Side-chain changes in a minibinder against a DUF302 protein

The target is a bacterial DUF302 domain-containing protein.

Target sequence: MRMEHDRYVLRQRTSDDPGTADARIRDALAAEGFGVLTEIDVTATLKTKLDVEVPPYTILGACKPAYAHEAIGIDPAIGGLLPCNVVVRAHPDGGSEFIAIDPGAMMGLTGVAELDEVAAAVRGELSRALEAAASQ

Starting binder sequence: SAAERFLSLFRELEDNLSDPAQREFVRPAEDAFRRLIENGDDDDAEDFALSVFAQLAAESILSDNSEFLRFFRDFLEELS

Computed backbone of the complex, before any changes:
């Protein structure tokens, strides 16, 4: 199988602080039909569990039920790897950054070609959400 | 080197996962990372590693498994 050298994440910078960025990405995801099923405050978790400080870093588990239903229908084993993860982090150079994990990168490791169309659709909608969240 | 440190983290992750399904996932991920580095695609390799580690970090935190958190902290430091 030939490995493509395509982008594995979608990245979008914003000048907003992490709290403002978090609120905006949630609104943008909702506008694309994604629900946020999980919210992981990595910064708080690392402080609580390991007593270490890291800059603001949150992982949102975004899910659009229609895509989840379709993916599980194609391959029930892959459904457990959903939702799609979107990182909101403070950027070292200032502001914040959104990083959406490209579902195609993870699904591509399975070799199930039927998932490629679902992954491409999800990537397109996540890209729009990230761009909208970075816009006023 | 940063590439050697990232590969070490993948190896430690593979050695410490108890779930065979997760090991089957991480093994080809390490291979893909290595090929990206060997081809000189360092920026793509870093992004690929982020996709893997962020997903595993989310799963670890949701399952209250603190053993992976140290590896994720180390990974975030290598990205900075």
């Amino acid at each position: 199988m030939r490995m493509e050298h395509d982008r594995y994440v979608l990245r979008q910078r914003t000048s907003d602080d992490p709290g403002t960025a978090d609120a905006r990405i949630r609104d943008a995801l909702a506008a694309e039909g994604f629900g946020v099923l999980t919210e992981i405050d990595v910064t708080a978790t690392l402080k609580t569990k390991l007593d270490v400080e890291v800059p603001p870093y949150t992982i949102l588990g975004a899910c659009k039920p229609a895509y989840a239903h379709e993916a599980i229908g194609i391959d029930p084993a892959i459904g457990g790897l959903l939702p799609c993860n979107v990182v909101v982090r403070a950027h070292p150079d200032g502001g914040s950054e959104f990083i959406a994990i490209d579902p195609g990168a993870m699904m591509g490791l399975t070799g199930v070609a039927e998932l490629d169309e679902v992954a491409a659709a999800v990537r397109g909608e996540l890209s729009r959400a990230l761009e909208a969240a970075a816009s006023q | 080197s940063a590439a050697e440190r990232f590969l070490s983290l993948f190896r430690e992750l593979e050695d410490n996962l108890s779930d065979p399904a997760q090991r089957e996932f991480v093994r080809p991920a390490e291979d893909a990372f290595r090929r990206l580095i060997e081809n000189g695609d360092d920026d793509d390799a870093e992004d690929f590693a982020l996709s893997v580690f962020a997903q595993l970090a989310a799963e670890s935190i949701l399952s209250d498994n603190s053993e992976f958190l140290r590896f994720f902290r180390d990974f975030l430091e290598e990205l900075s």

Every structure here is a prediction, and every binding outcome is inferred from those models without measurement.

The first variant makes the change Ser51Ile in the binder's third helix, where the serine rests against the target's Ile101. It is predicted to impair binding, so the starting design remains the baseline. The binder can no longer be placed reliably on the target, which leaves its new contacts unknown. A branched isoleucine may need more room than this site offers.

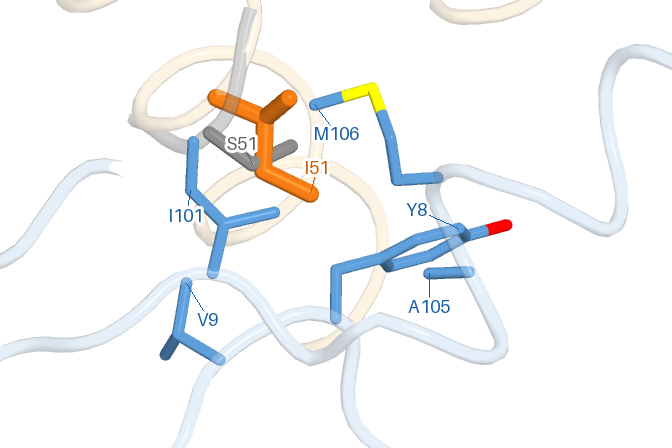
Ser51Ile is shown with target Tyr8, Val9, Ile101, Ala105 and Met106, the old side chain in gray, the new in orange and the target's residues in blue. These views use one predicted model apiece and draw its polar contacts as dashes; the text goes by what most predictions agree on, which may be fewer bonds.

Ile61Val and Leu62Phe alter the end of the same helix. Ile61 touches the target's Ile40 and Thr45, and Leu62 its Thr38 and Ile40. Predicted binding is essentially unchanged, and the pair is set aside. The valine keeps only Ile40, while the phenylalanine finds no lasting partner. Gains elsewhere, including a salt bridge from binder Glu46 to target Arg11, may offset the losses.

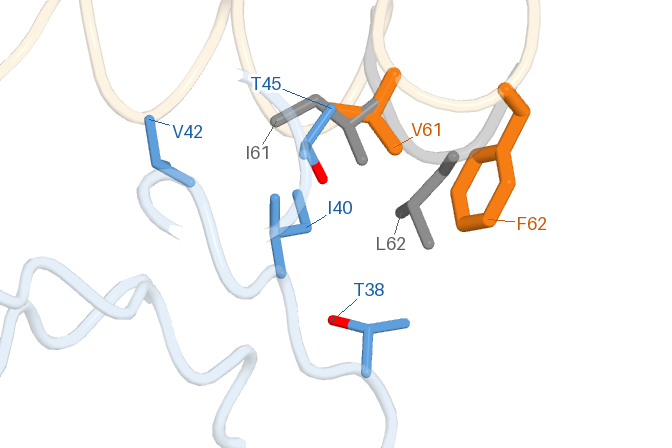
Ile61Val and Leu62Phe appear beside target Thr38, Ile40, Val42 and Thr45.

Ala3Pro falls at the start of the first helix, where the alanine has no regular contact with the target. The change is predicted to improve binding and enters the baseline. The proline also stays clear of the target, so contacts do not explain the gain. Proline is often tolerated in a helix's first turn, and it may steady the binder there.

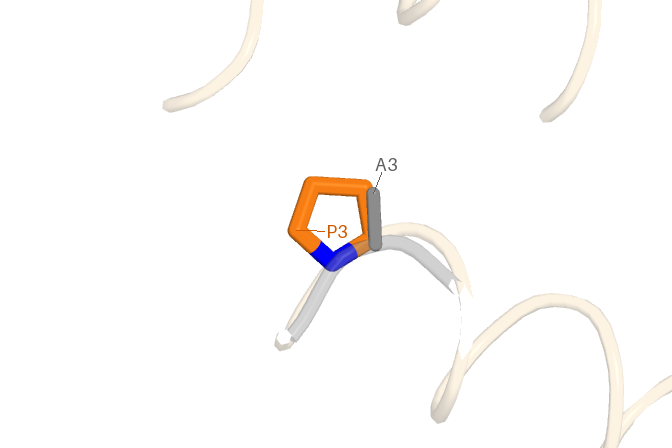
Ala3Pro is shown with no target residue near enough to draw.

The next variant combines Ala32Lys, at a second-helix position without a target partner, and Leu62Gln, where the leucine meets target Thr38 and Ile40. Together they are predicted to improve binding, and both are kept. Lys32 reaches the target's Tyr8, Gln62 preserves the leucine's contacts, and binder Leu69 gains target Thr45. Laying the lysine's long chain against an aromatic ring could account for the benefit, though neither change is tested alone.

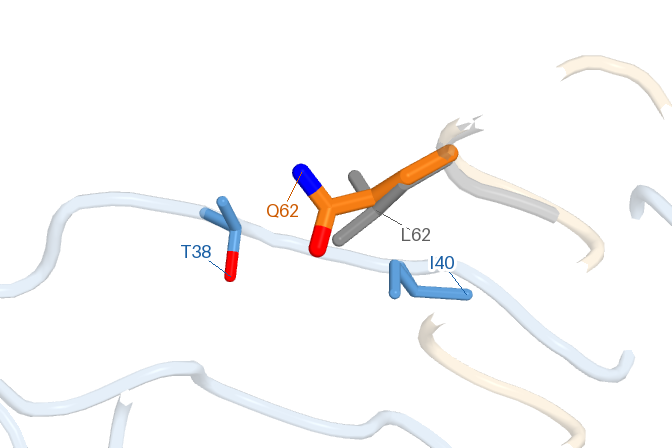
Leu62Gln is drawn with target Thr38 and Ile40.

Gln22His replaces a second-helix glutamine that has no persistent target contact at this stage. The histidine is predicted to impair binding and is dropped. It lies against target Gly80 and hydrogen-bonds to its backbone, but among other shifts, binder Gln55 loses its hydrogen bond to target Asn85. The new bond may come at the price of a poorer fit along the third helix.

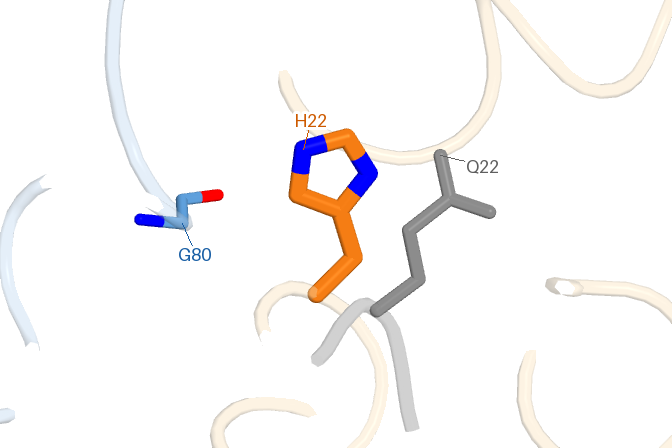
Gln22His is shown by target Gly80, with the old binder superposed on the new pose.

Phe48Leu and Phe72Ile exchange aromatic rings for smaller aliphatic groups. In the third helix Phe48 touches target Tyr8 and Leu109, and in the fourth Phe72 touches target Val42 and Tyr57. This variant is predicted to impair binding severely and is discarded. Leu48 retains only Tyr8, and Ile72 trades the ring's partners for target Leu46. The smaller groups probably cover these surfaces less well, although the cost cannot be divided between them.

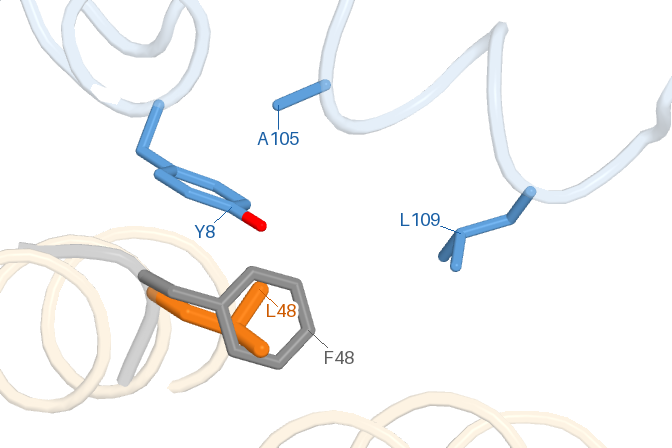
Phe48Leu appears with target Tyr8, Ala105 and Leu109.

In the third helix, Val52Ile enlarges a residue that grazes target Met106, while Ile61Val shortens one that contacts target Ile40 and Thr45. The combination is predicted to impair binding, and the baseline stands. Ile52 now sits against Met106 and Val61 keeps the old partners, but binder Gln62 loses target Thr38 and binder Arg73 loses the target's Val52. Extra bulk at one point may loosen the fit elsewhere.

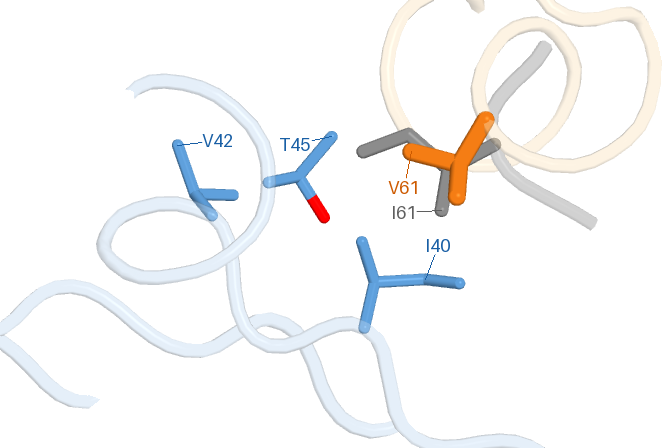
Ile61Val is shown among target Ile40, Val42 and Thr45.

Ala49Gly and Ala54Pro also lie in the third helix. Ala49 has no regular target partner, and Ala54 only brushes target Ile59, Asn85 and Ile101. The pair is predicted to improve binding and is carried forward. Pro54 contacts target Val87 and makes a backbone hydrogen bond to Asn85, whose bond to binder Gln55 disappears. The second helix also gains contacts with target Ala77, Gly80 and Thr110. Glycine and proline usually destabilize the middle of a helix, but here they may permit a useful adjustment of its shape. Their separate effects are unknown.

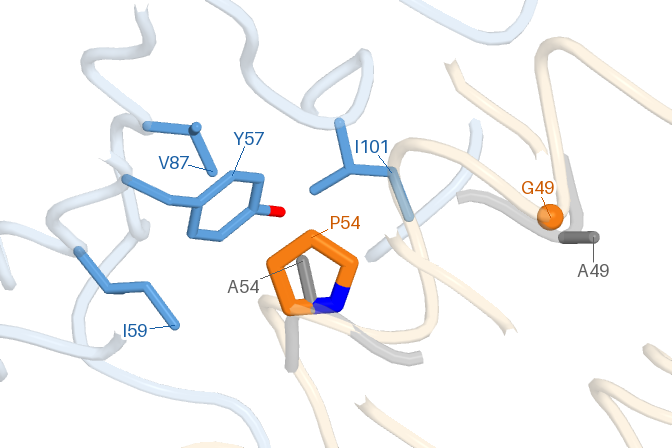
Ala54Pro and Ala49Gly are drawn with target Tyr57, Ile59, Val87 and Ile101.

Asp44Arg reverses a charge early in the third helix, where the aspartate leans on target Tyr8. The reversal is predicted to impair binding and is not retained. The arginine keeps Tyr8 and hydrogen-bonds to the backbone of target Asp6, while binder Pro54 loses its bond to target Asn85. Engaging this target loop may pull the helix away from a better position.

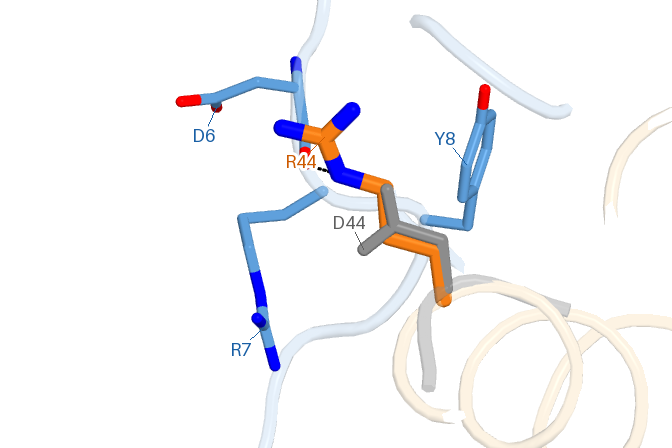
Asp44Arg appears beside target Asp6, Arg7 and Tyr8.

Further along that helix, Ala58Phe puts a ring where the alanine lightly touches target Ile40 and Asn85. It is predicted to impair binding greatly, so the alanine stays. The phenylalanine reaches target Thr38, Ile40 and Ile59, contacts that do not themselves explain the loss. A bulky group may keep the helix from settling close to the target.

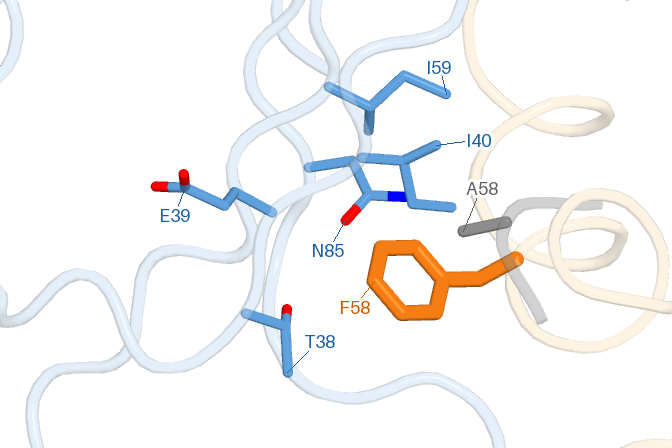
Ala58Phe is shown with target Thr38, Glu39, Ile40, Ile59 and Asn85.

Phe25Met comes paired with Pro54Trp. From the second helix, Phe25 contacts target Ala77, Leu81, Leu109 and Thr110, while Pro54 meets target Val87 and bonds to Asn85. These changes are predicted to impair binding, and neither is kept. Met25 touches only target Met106 and Leu109. Trp54 keeps the proline's interactions and adds target Tyr57 and Ile101, but binder Ser51 loses target Val9 and Ile101. Either the missing phenyl ring or crowding by the tryptophan could be responsible.

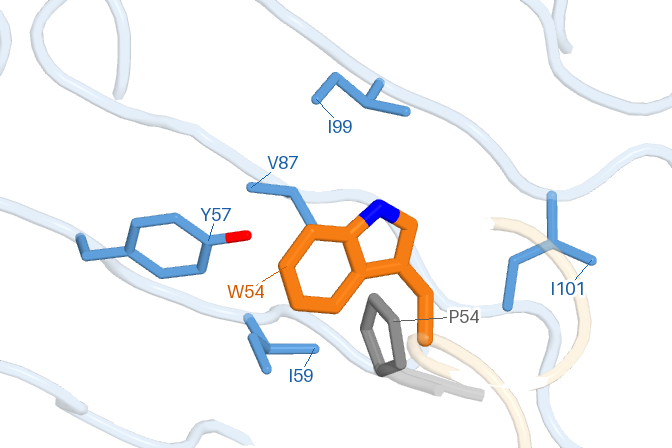
Pro54Trp is drawn among target Tyr57, Ile59, Val87, Ile99 and Ile101.

Leu76Gly removes a fourth-helix side chain that rests on target Val54 and Tyr57. The removal is predicted to impair binding sharply and is rejected. No dependable arrangement of the complex emerges. Glycine offers no hydrophobic side chain and favors helices much less than leucine does, so both the contact and the helix supporting it may suffer.

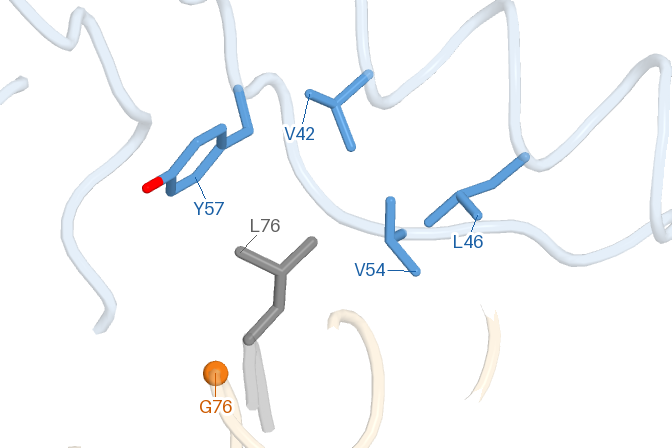
Leu76Gly appears with target Val42, Leu46, Val54 and Tyr57.

Pro28Asn replaces a second-helix proline that just reaches target Leu109. Predicted to improve binding, it joins the baseline. The asparagine hydrogen-bonds to the backbone of Leu109, and binder Gln22 gains a bond to the backbone of target Gly80. Amide side chains suit exposed backbone groups, and these bonds probably help, perhaps along with a more regular helix once the proline is gone.

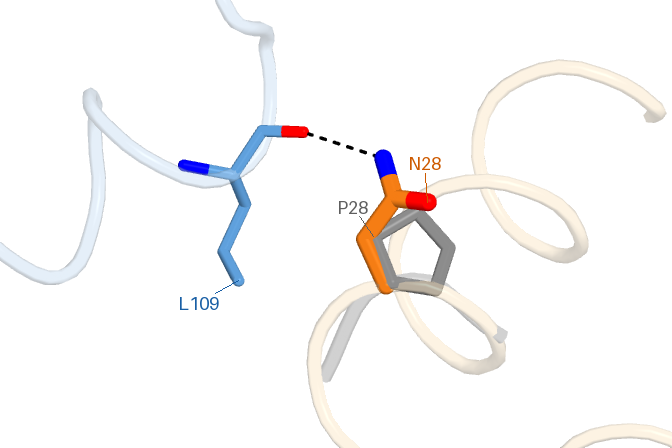
Pro28Asn is shown next to target Leu109.

Leu50Asp introduces a charge in the binder's third helix, where the leucine lies against target Arg11 and Ile99. This is predicted to impair binding severely, and the leucine is retained. The binder adopts a different pose, in which Asp50 forms salt bridges with target Arg11 and Arg89 but sits near the like charge of target Glu97. The ion pairs apparently fail to repay the loss of a hydrophobic group and the cost of stripping water from a carboxylate.

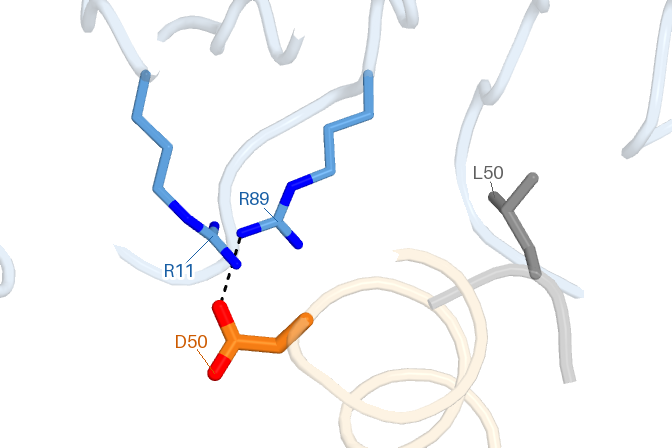
Leu50Asp is drawn with target Arg11 and Arg89, the old binder overlaid on the new pose.

Another variant joins Phe48Leu to Ser51Ala. In the current baseline Phe48 touches target Tyr8, and Ser51 hydrogen-bonds to that residue's backbone while contacting target Val9 and Ile101. The variant is predicted to impair binding and is left behind. Both new residues keep the nonpolar contacts, but alanine cannot make the serine's bond. The missing hydroxyl is a plausible cause, as is the loss of an aromatic partner for Tyr8.

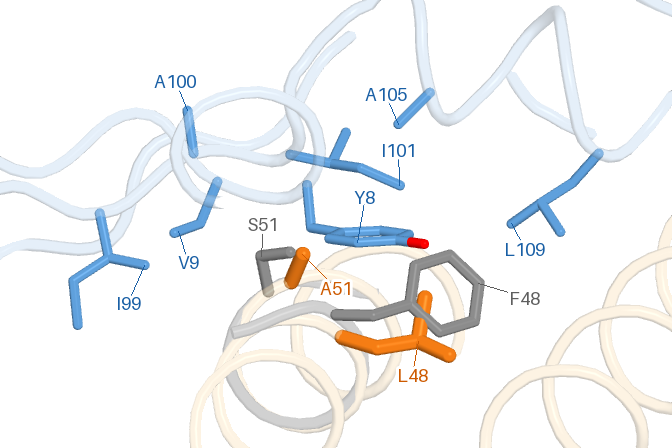
Ser51Ala and Phe48Leu appear with target residues including Tyr8, Val9, Ile101 and Leu109.

Ser8Arg, in the binder's first helix, and Asp41Arg, in the loop before its third, replace residues with no sustained target contact. They leave predicted binding about where it was and are not adopted. Arg8 finds no partner, while Arg41 hydrogen-bonds to target Tyr8. A bond at the rim of an interface competes with water and may add little.

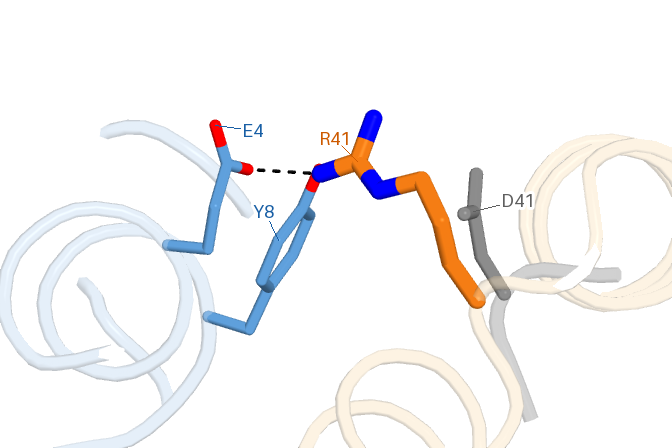
Asp41Arg is shown near target Glu4 and Tyr8.

Arg73Lys swaps one positive residue for another in the fourth helix, where the arginine contacts the target's Val52. The swap is predicted to impair binding greatly, and the baseline holds. The lysine still touches that valine, so local contacts do not explain the result. Far away, binder Gln22 and Phe25 lose target Gly80, and Phe25 trades target Ala77 for Met106, which suggests a shift in how the binder sits.

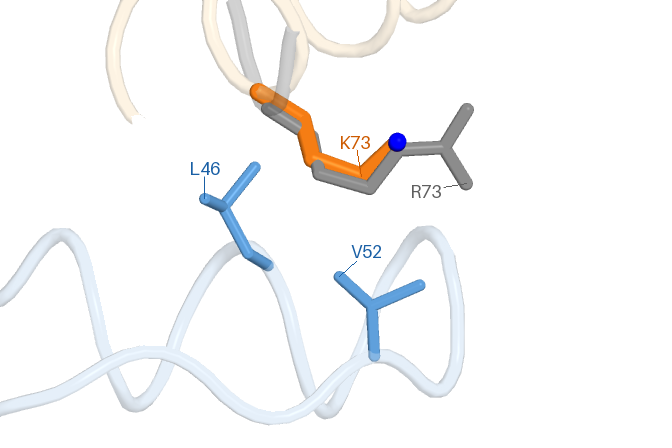
Arg73Lys is drawn beside target Leu46 and Val52.

Leu50Asp and Ser51Ala are next made together, replacing the leucine on target Arg11 and Ile99 and the serine that engages target Tyr8, Val9 and Ile101. The pair is predicted to impair binding severely and is discarded. Asp50 keeps the leucine's neighbors and forms a salt bridge with Arg11, while Ala51 touches Tyr8 and Ile101 without the hydrogen bond. Since Leu50Asp alone is similarly costly, a carboxylate probably suits this site poorly even when it stays against Ile99.

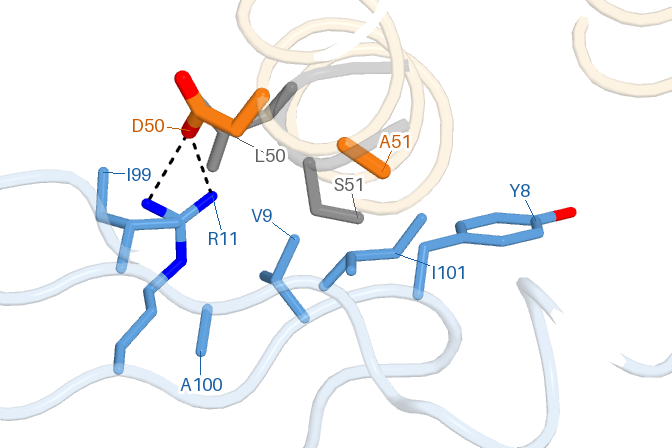
Ser51Ala and Leu50Asp appear with target Tyr8, Val9, Arg11, Ile99, Ala100 and Ile101.

Glu24Arg changes a second-helix residue with no stable target partner, and Asp47Ser a third-helix residue that touches target Val9 near the like-charged Asp6. This variant is predicted to impair binding by a wide margin and is not kept. Arg24 forms a salt bridge with target Asp75, and Ser47 hydrogen-bonds to target Asp6 and the Tyr8 backbone. Binder Phe25, however, leaves target Ala77, Gly80 and Thr110 for Met106. That displacement may outweigh the polar gains, though it cannot be assigned to either change.

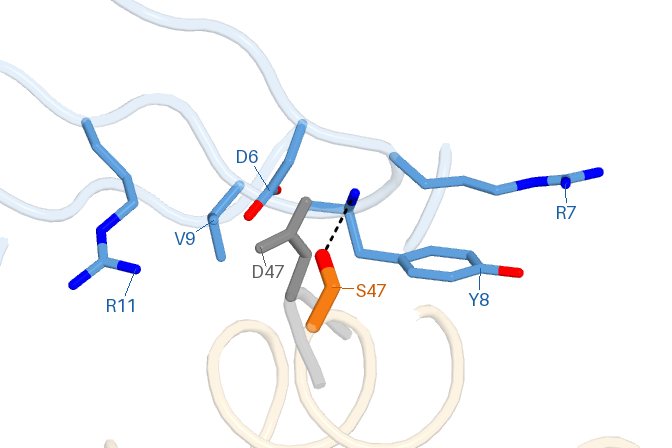
Asp47Ser is shown with target Asp6, Arg7, Tyr8, Val9 and Arg11.

The best design overall carries Ala3Pro, Pro28Asn, Ala32Lys, Ala49Gly, Ala54Pro and Leu62Gln. Together these are predicted to improve binding greatly over the start, and the interface is modelled with confidence.

Final binder sequence: SAPERFLSLFRELEDNLSDPAQREFVRNAEDKFRRLIENGDDDDAEDFGLSVFPQLAAESIQSDNSEFLRFFRDFLEELS

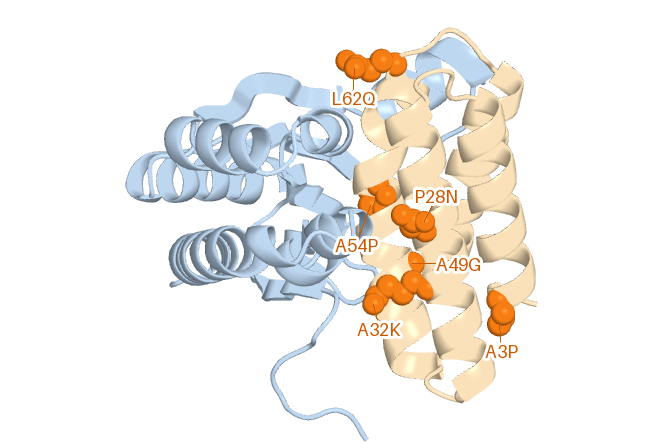
The whole final complex shows the target in pale blue and the binder in pale orange, with side chains that differ from the start as orange spheres.

For this target, the predictions favor a largely hydrophobic face spread over the binder's second, third and fourth helices. They favor an aromatic ring at binder position 25 against target Ala77, Leu81 and Leu109, and leucine at 50 against target Ile99 and Arg11. Binder Lys32, Leu36, Asp44 and Phe48 surround the target's Tyr8. On the fourth helix, Leu69, Phe72 and Leu76 cover the target patch that includes Val42, Leu46 and Tyr57, and arginine is strongly preferred to lysine at 73. The evidence for the three phenylalanines comes only from paired changes.

Where the third helix crosses the target's strands, the models favor compact residues, namely Ser51, Pro54 and Ala58. They also favor neutral polar side chains that reach the target's backbone, as binder Gln22, Asn28, Ser51 and Gln55 do. They disfavor bulk at 51 and 58 and possibly 54, aspartate at 50, glycine at 76, histidine at 22 and arginine at 44. A new salt bridge or hydrogen bond is no assurance of better predicted binding, especially when existing contacts are lost along with it.